The target is bacterial thioredoxin.

Target sequence: MSEEQMLILDDENFYNKTRSGLILVDFYADWCGPCKMLAPVLEAAAARLGSKATIAKLDIDASHKIAGSFQVTSVPTMILFKDGKEVNRLVGLRDEEAIVNFVLAAQ

Starting nanobody (both chains numbered sequentially): EVQLVESGGGLVQAGGSLRLFCAASGFTLSNYVAAWLRQAPGKRREWVALIFSSGNTRYADSVKDRFTISRDNAKNTVSLQMNSLKPEDTAIYFCARVYDESRALWGQGTQVTVSS

Predicted structure:
């Protein structure tokens, strides 16, 4: 659908793609209902954030190593990385405004 | 006891309208994201409309501009106004309280049937 607007992360590219900048990573699963509800919210948030931050997605069923190393036990979980380091996280479905404010607070 | 109870389903002609209601008990619904979902025969359950605690709403593309989700905080209810109904809208409609995958609370569902 809107795959070309979201960066897709996996066990192979995670560290290279999260090394610099402000990146919000949505840890999700295909069987997760709230994750599907979150998808259009993230698209809107990405549009508002523009070049200030990147929103990316990681499928926890396809990328067990990364999901395990960050101890993701619930989906959706959004983890915010700044220059390669986790600085905060949100668990569960959130509104666009909450996500944008969450990301920008870490600038 | 925490529960959600849907009502208002029924049989309606294509092009018609129907309003569904969802009553919450045992918790304050406005503190959560509330959703309407539907499941047609042989299909996966799909979300239809969301209302966030902020009052902001979102809709699936298939129902945008035809369905309206709203909340009545005094009655602790959420409703779904469905206009310009199509046979493709035939499904069991569920009300849900949504957090993450493990903490969703669901109602029992109410049948909506749209005839040609």
């Amino acid at each position: 659908m809107s795959e070309e607007q979201m960066l897709i992360l996996d066990d192979e590219n995670f560290y290279n793609k999260t090394r610099s900048g402000l990146i919000l990573v949505d840890f999700y699963a295909d069987w997760c209902g709230p994750c599907k509800m979150l998808a259009p919210v993230l698209e809107a948030a990405a549009a508002r954030l523009g070049s200030k931050a990147t929103i990316a997605k990681l499928d926890i069923d396809a990328s067990h190593k990364i999901a395990g190393s960050f101890q993701v036990t619930s989906v959706p979980t959004m983890i915010l990385f700044k220059d390669g380091k986790e600085v905060n996280r949100l668990v569960g479905l959130r509104d666009e405004e909450a996500i944008v404010n969450f990301v920008l607070a870490a600038q | 006891e925490v529960q959600l109870v849907e009502s208002g389903g029924g049989l309606v002609q294509a092009g018609g309208s129907l309003r569904l209601f969802c009553a919450a008990s045992g918790f304050t619904l406005s503190n959560y994201v509330a959703a309407w979902l539907r499941q047609a025969p042989g299909k996966r359950r799909e979300w239809v409309a969301l209302i966030f605690s902020s009052g902001n709403t979102r809709y699936a593309d298939s129902v945008k501009d035809r369905f309206t989700i709203s909340r009545d905080n005094a009655k602790n209810t959420v409703s779904l106004q469905m206009n310009s109904l199509k046979p493709e809208d035939t499904a069991i409609y569920f009300c849900a309280r949504v957090y993450d995958e493990s903490r969703a609370l669901w109602g029992q569902g109410t049948q909506v049937t749209v005839s040609s």

Every structure here is computed, and every gain or loss in binding is an estimate rather than a measurement.

## Mutant 1

Q: What happens when the binder's asparagine 56 goes to serine in CDR2, and tyrosine 99 to phenylalanine in CDR3?

A: Predicted affinity rises, and this becomes the working design. Ser56 keeps the hydrogen bond to target Asp95 but no longer packs against it. Phe99 retains the backbone bond to target Leu93 and adds contact with Val91 and Gly92, a nonpolar patch that may suit a ring without a hydroxyl. Neither mutation is tested alone.

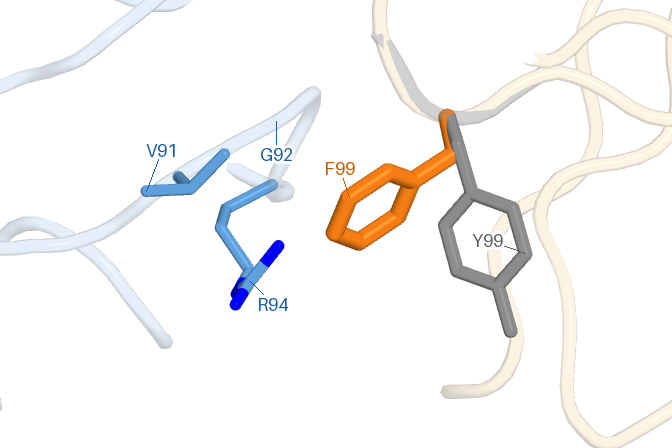
Tyrosine 99 (old side chain, gray) to phenylalanine (new, orange), with target Val91, Gly92 and Arg94 in blue. Here and below, any dashes link polar atoms that lie close in one sampled model; the text follows the consensus of the predictions, so the two can differ.

## Mutant 2

Q: What does changing phenylalanine 52 to leucine in CDR2 do?

A: It is predicted to diminish binding sharply, and Phe52 stays. The ring lies against target Leu93, Arg94 and Asp95, whereas the mutant cannot be placed reliably. Leucine is also hydrophobic, but may lack the flat face needed to cover this loop.

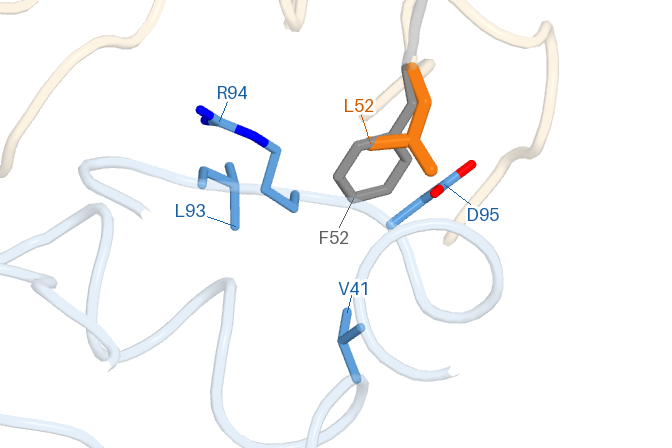
Phenylalanine 52 to leucine, overlaid on the earlier pose, with target Val41, Leu93, Arg94 and Asp95.

## Mutant 3

Q: How about valine 33 to leucine in CDR1, with leucine 50 to glutamate in CDR2?

A: Predicted affinity falls steeply, so both are dropped. Val33 touches target Leu93, and Leu50 touches target Met37. No dependable pose emerges for the mutant. Burying a charge against methionine is probably costly, though Leu33 may contribute.

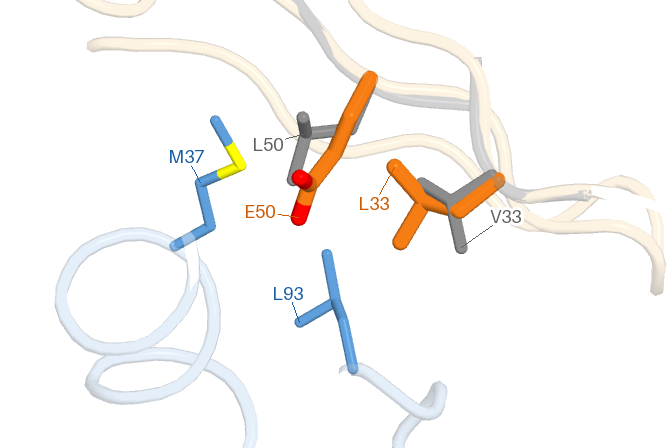
Valine 33 to leucine and leucine 50 to glutamate, overlaid on the earlier pose, with target Met37 and Leu93.

## Mutant 4

Q: In CDR3, what follows from valine 98 to isoleucine and phenylalanine 99 to glutamate?

A: The mutant is predicted to bind far more weakly and is set aside. Val98 contacts target Pro34, Met37 and Leu93, but Ile98 keeps only Pro34. Glu99 preserves the backbone bond to target Leu93 while losing Val91 and Gly92. Lost nonpolar packing at either position could be responsible.

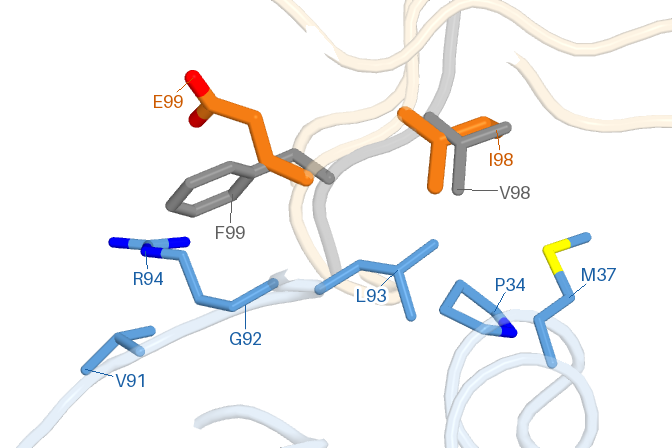
Valine 98 to isoleucine and phenylalanine 99 to glutamate, with target Pro34, Met37, Val91, Gly92 and Leu93.

## Mutant 5

Q: What comes of valine 33 to isoleucine, together with arginine 58 to tyrosine in CDR2?

A: The pair outperforms the working design in silico and is carried forward. Ile33 still touches target Leu93. Tyr58 gives up arginine's salt bridge to target Glu96, but rests on Pro40 as well as Val41.

Elsewhere, binder Ala35, Trp47 and Phe52 gain target Met37, Lys36 and Val41, respectively. Binder Ser56 loses its bond to target Asp95, and binder Val98 and Glu101 lose target Pro34. Broader packing on the target's helix may outweigh these losses, but neither mutation can take sole credit.

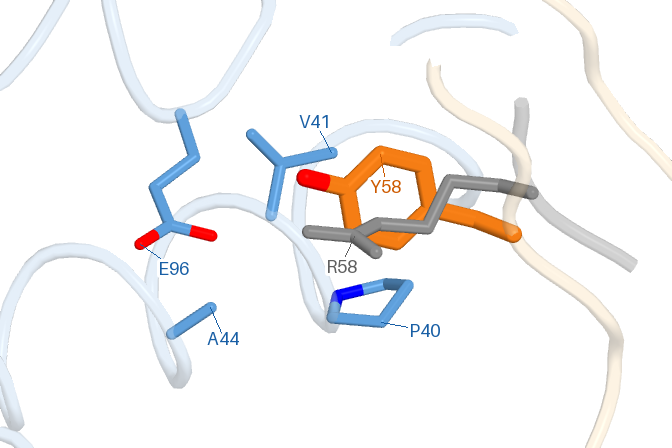
Arginine 58 to tyrosine, with target Pro40, Val41, Ala44 and Glu96.

## Mutant 6

Q: What if tyrosine 58 goes to phenylalanine, and glutamate 101 to aspartate in CDR3?

A: Predicted affinity is lower, and neither is kept. Phe58 preserves the contacts with target Pro40 and Val41. Asp101 still touches target Trp31 and bonds to the Val75 backbone, but loses Cys32 and now touches Ser74 without a hydrogen bond. Its shorter reach is a plausible cause, although the missing hydroxyl at 58 could also matter.

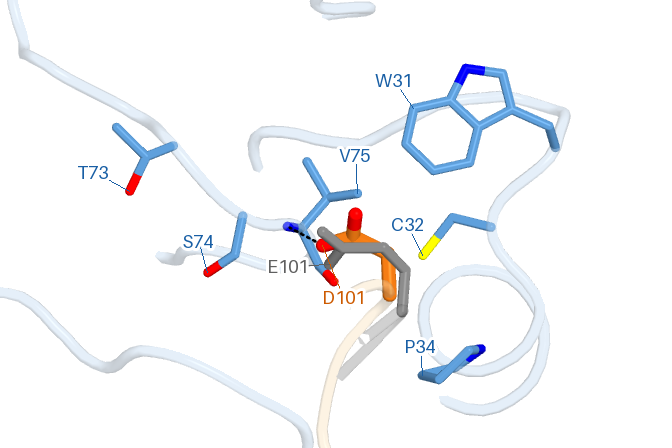
Glutamate 101 to aspartate, with target Trp31, Cys32, Ser74 and Val75.

## Mutant 7

Q: How does the binder respond to phenylalanine 52 to tyrosine, plus aspartate 100 to lysine in CDR3?

A: Predicted affinity falls a long way, and the working design stands. Phe52 covers target Val41 and Leu93 through Asp95, while Asp100 hydrogen-bonds to target Ser74. With no trustworthy pose for the mutant, the effects of the added hydroxyl and the reversed charge cannot be separated.

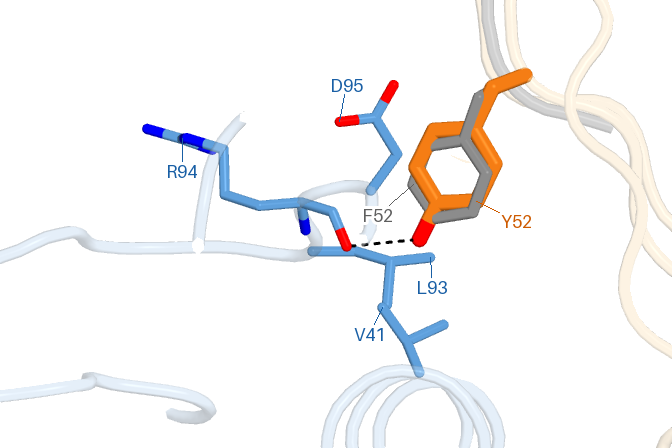
Phenylalanine 52 to tyrosine, with target Val41, Leu93, Arg94 and Asp95.

## Mutant 8

Q: What is the effect of glutamate 101 to proline?

A: Binding is predicted to be much weaker, so Glu101 remains. It lies against target Trp31, Cys32 and Val75, and hydrogen-bonds to Ser74 and the Val75 backbone. The mutant's placement is uncertain. Proline has neither a backbone NH nor a polar side chain, so it probably cannot sustain that network.

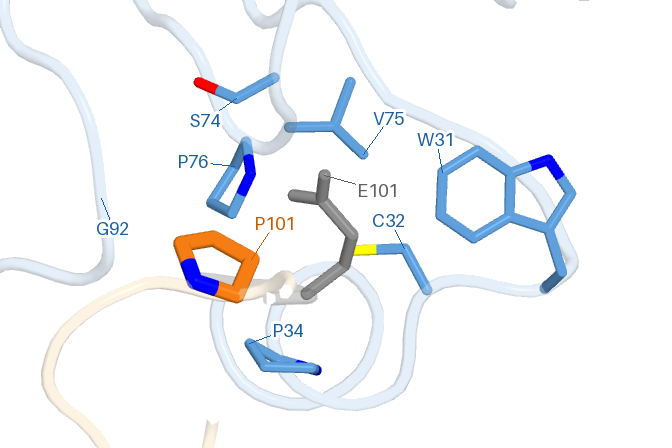
Glutamate 101 to proline, with target Trp31, Cys32, Ser74 and Val75.

## Mutant 9

Q: And phenylalanine 52 to proline?

A: This mutant badly underperforms in silico and is discarded, with no reliable pose. Proline's small ring is unlikely to replace the aromatic contact with target Val41 and Leu93 through Asp95, and it may distort CDR2.

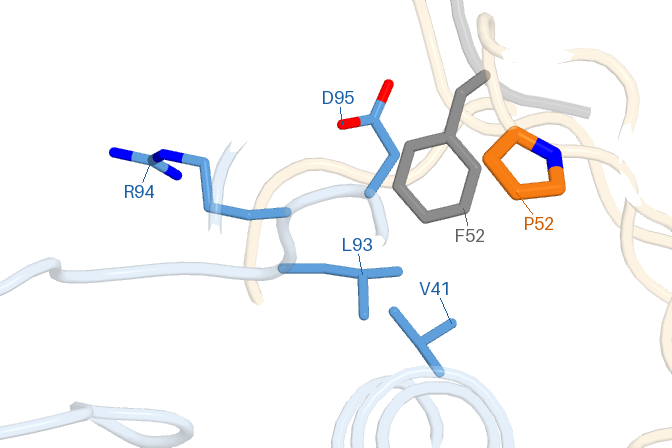
Phenylalanine 52 to proline, with target Val41, Leu93, Arg94 and Asp95.

## Mutant 10

Q: What does alanine 104 to isoleucine in CDR3 do?

A: It is predicted to boost binding and joins the working design. Ala104 has no consistent target contact, whereas Ile104 reaches target Pro34, which binder Val98 and Glu101 also regain. Binder Phe99 loses a contact with target Arg94, and binder Asp100 its bond to target Ser74. Enclosing the nonpolar proline ring appears to be worth that trade.

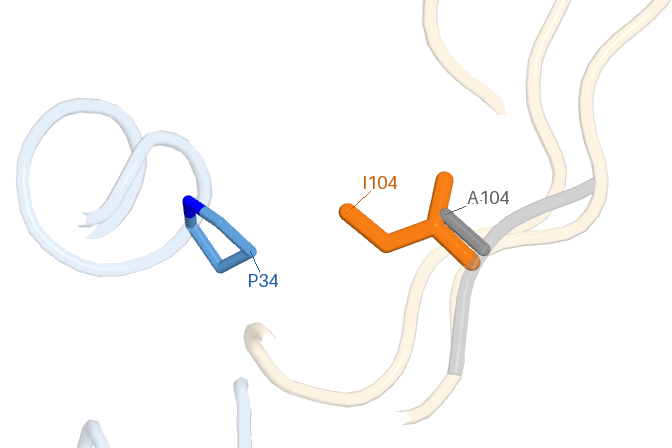
Alanine 104 to isoleucine, with target Pro34.

## Mutant 11

Q: What happens with valine 98 to alanine and phenylalanine 99 to threonine?

A: Predicted affinity is far lower, and both are rejected. Val98 sits among target Pro34, Met37 and Leu93, and Phe99 covers target Val91 and Gly92. The mutant yields no convincing pose, perhaps because the smaller side chains leave these surfaces unfilled.

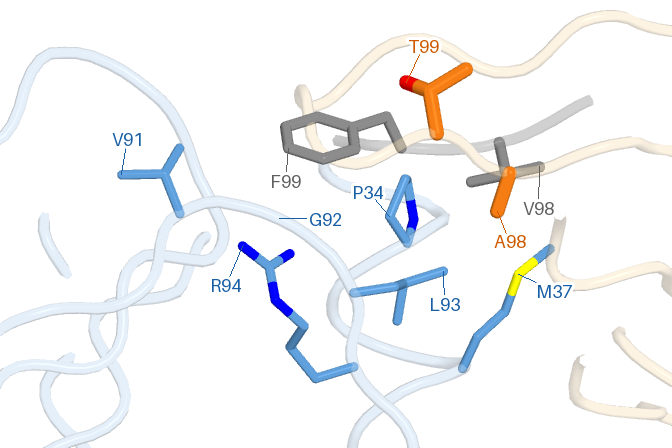
Valine 98 to alanine and phenylalanine 99 to threonine, with target Pro34, Met37, Val91, Gly92 and Leu93.

## Mutant 12

Q: How does phenylalanine 52 to tyrosine fare on its own?

A: It is predicted to diminish binding greatly, so Phe52 is retained. Again the pose is unresolved, this time without Lys100. The site between target Val41 and the Leu93 to Asp95 loop may offer neither room nor a partner for a hydroxyl.

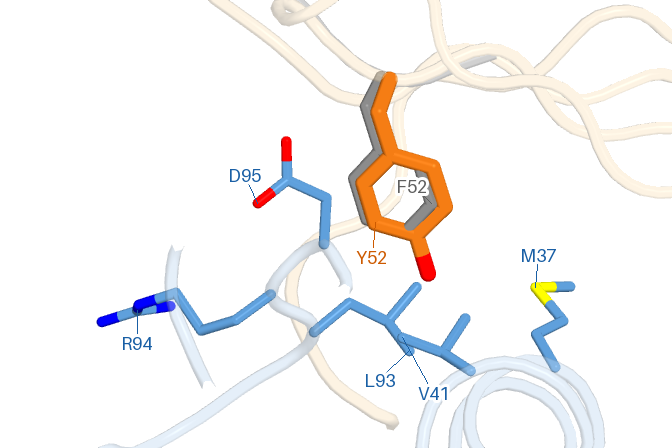
Phenylalanine 52 to tyrosine, with target Met37, Val41, Leu93, Arg94 and Asp95.

## Mutant 13

Q: What follows from tyrosine 58 to alanine?

A: Predicted affinity falls, and Tyr58 stays. Alanine loses the contacts with target Pro40 and Val41. Binder Ser56 recovers its hydrogen bond to target Asp95, but that apparently does not make up for the ring's packing.

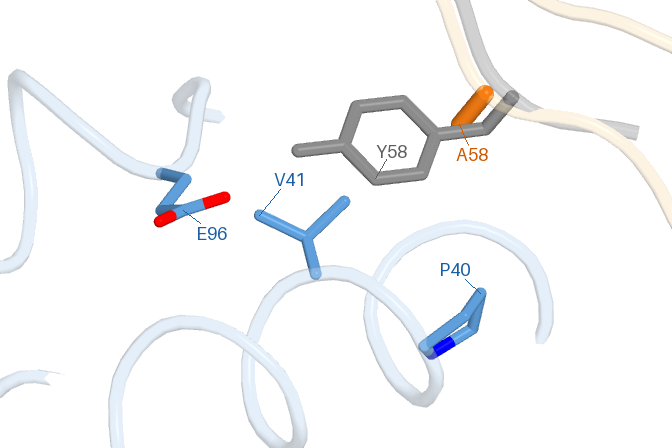
Tyrosine 58 to alanine, with target Pro40, Val41 and Glu96.

## Mutant 14

Q: What about phenylalanine 52 to asparagine?

A: The mutant is predicted to bind much more weakly and is not adopted. Its position on the target is unclear, but a small polar amide seems a poor substitute for a ring against target Val41 and Leu93.

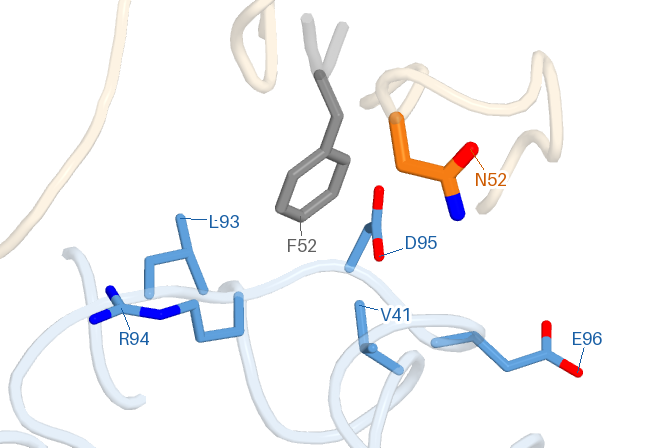
Phenylalanine 52 to asparagine, with target Val41 and Leu93 through Glu96.

## Mutant 15

Q: What does phenylalanine 52 to proline do now that the binder carries Ile104?

A: It again underperforms heavily in silico, leaving the working design unchanged. This time there is a pose: Pro52 touches only target Asp95, losing Val41, Leu93 and Arg94. Binder Ile33 gains target Arg94, and binder Tyr58 hydrogen-bonds to target Glu96, but these seem too little to replace the aromatic ring.

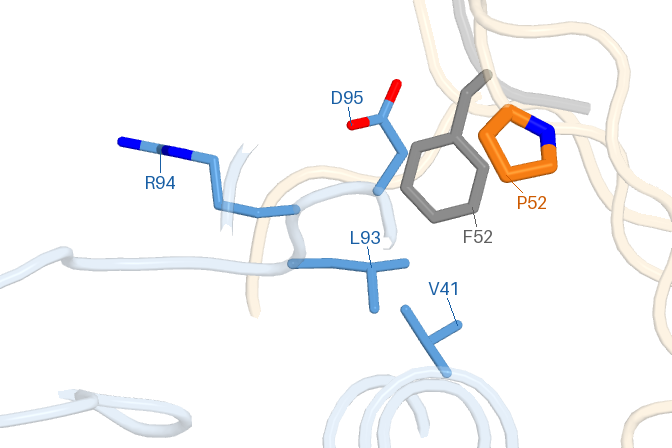
Phenylalanine 52 to proline, with target Val41, Leu93, Arg94 and Asp95.

## Mutant 16

Q: What comes of aspartate 100 to leucine?

A: Predicted affinity drops sharply, so Asp100 is kept. It only grazes the target, around Pro34, Ser74 to Pro76, Val91 and Gly92, yet the mutant has no credible pose. The contacts do not explain this; aspartate may help shape CDR3.

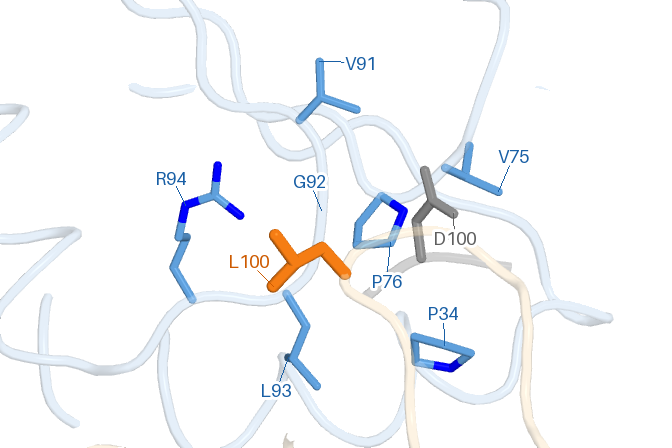
Aspartate 100 to leucine, with target Pro34, Val75, Pro76, Val91 and Gly92.

## Mutant 17

Q: What results from isoleucine 33 to leucine and valine 98 to threonine?

A: Predicted affinity is much lower, and neither is carried forward. Leu33 still touches target Leu93. Thr98 keeps target Met37 but loses Pro34 and Leu93, and binder Phe99 slips off target Val91 and Gly92. Threonine's hydroxyl may sit poorly in this nonpolar spot, though Leu33 could share the blame.

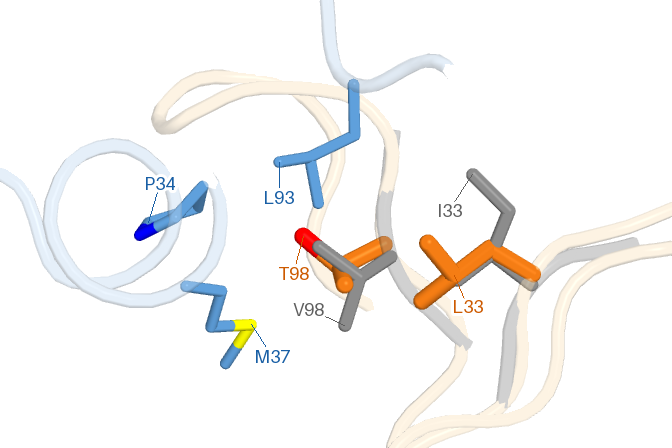
Isoleucine 33 to leucine and valine 98 to threonine, with target Pro34, Met37 and Leu93.

## The final design

Mutant 10 is the best overall, and is predicted to bind far more tightly than the starting nanobody, with a confidently modelled interface. It carries valine 33 to isoleucine, asparagine 56 to serine, arginine 58 to tyrosine, tyrosine 99 to phenylalanine and alanine 104 to isoleucine.

Final sequence: EVQLVESGGGLVQAGGSLRLFCAASGFTLSNYIAAWLRQAPGKRREWVALIFSSGSTYYADSVKDRFTISRDNAKNTVSLQMNSLKPEDTAIYFCARVFDESRILWGQGTQVTVSS

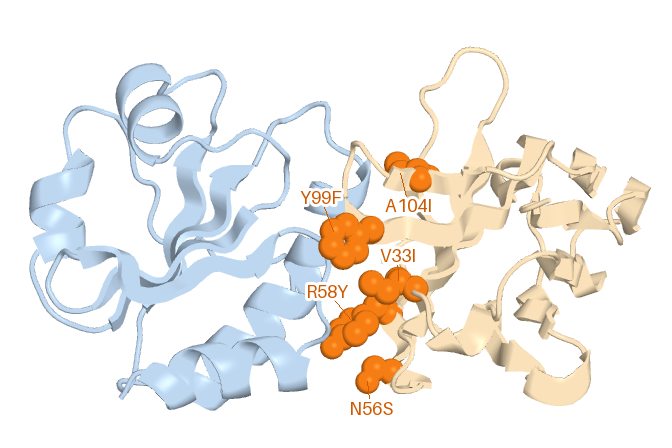
The final complex, with the target pale blue, the binder pale orange and side chains that differ from the start as orange spheres.

## What this target wants

The predictions favor closely fitted nonpolar cover over target Pro34, Met37, Pro40, Val41 and Val91 to Leu93. On the binder, that means phenylalanine at 52, an aromatic ring at 58, valine at 98, phenylalanine at 99 and isoleucine at 104. Binder Ile33 meets target Leu93, while binder Ala35, Leu37, Trp47 and Leu50 surround target Met37.

The favored design also keeps polar anchors: binder Ser54 bonds to target Asp95, and the binder backbone at 99 and 101 pairs with target Leu93 and Val75. Glutamate is preferred at 101, and aspartate at 100.

The predictions argue against replacing binder Phe52, even with tyrosine or leucine, and against alanine at 58, leucine at 100 or proline at 101. Evidence from paired mutations is less certain, but it discourages glutamate at 50 or 99, leucine at 33, and resizing or adding polarity to Val98.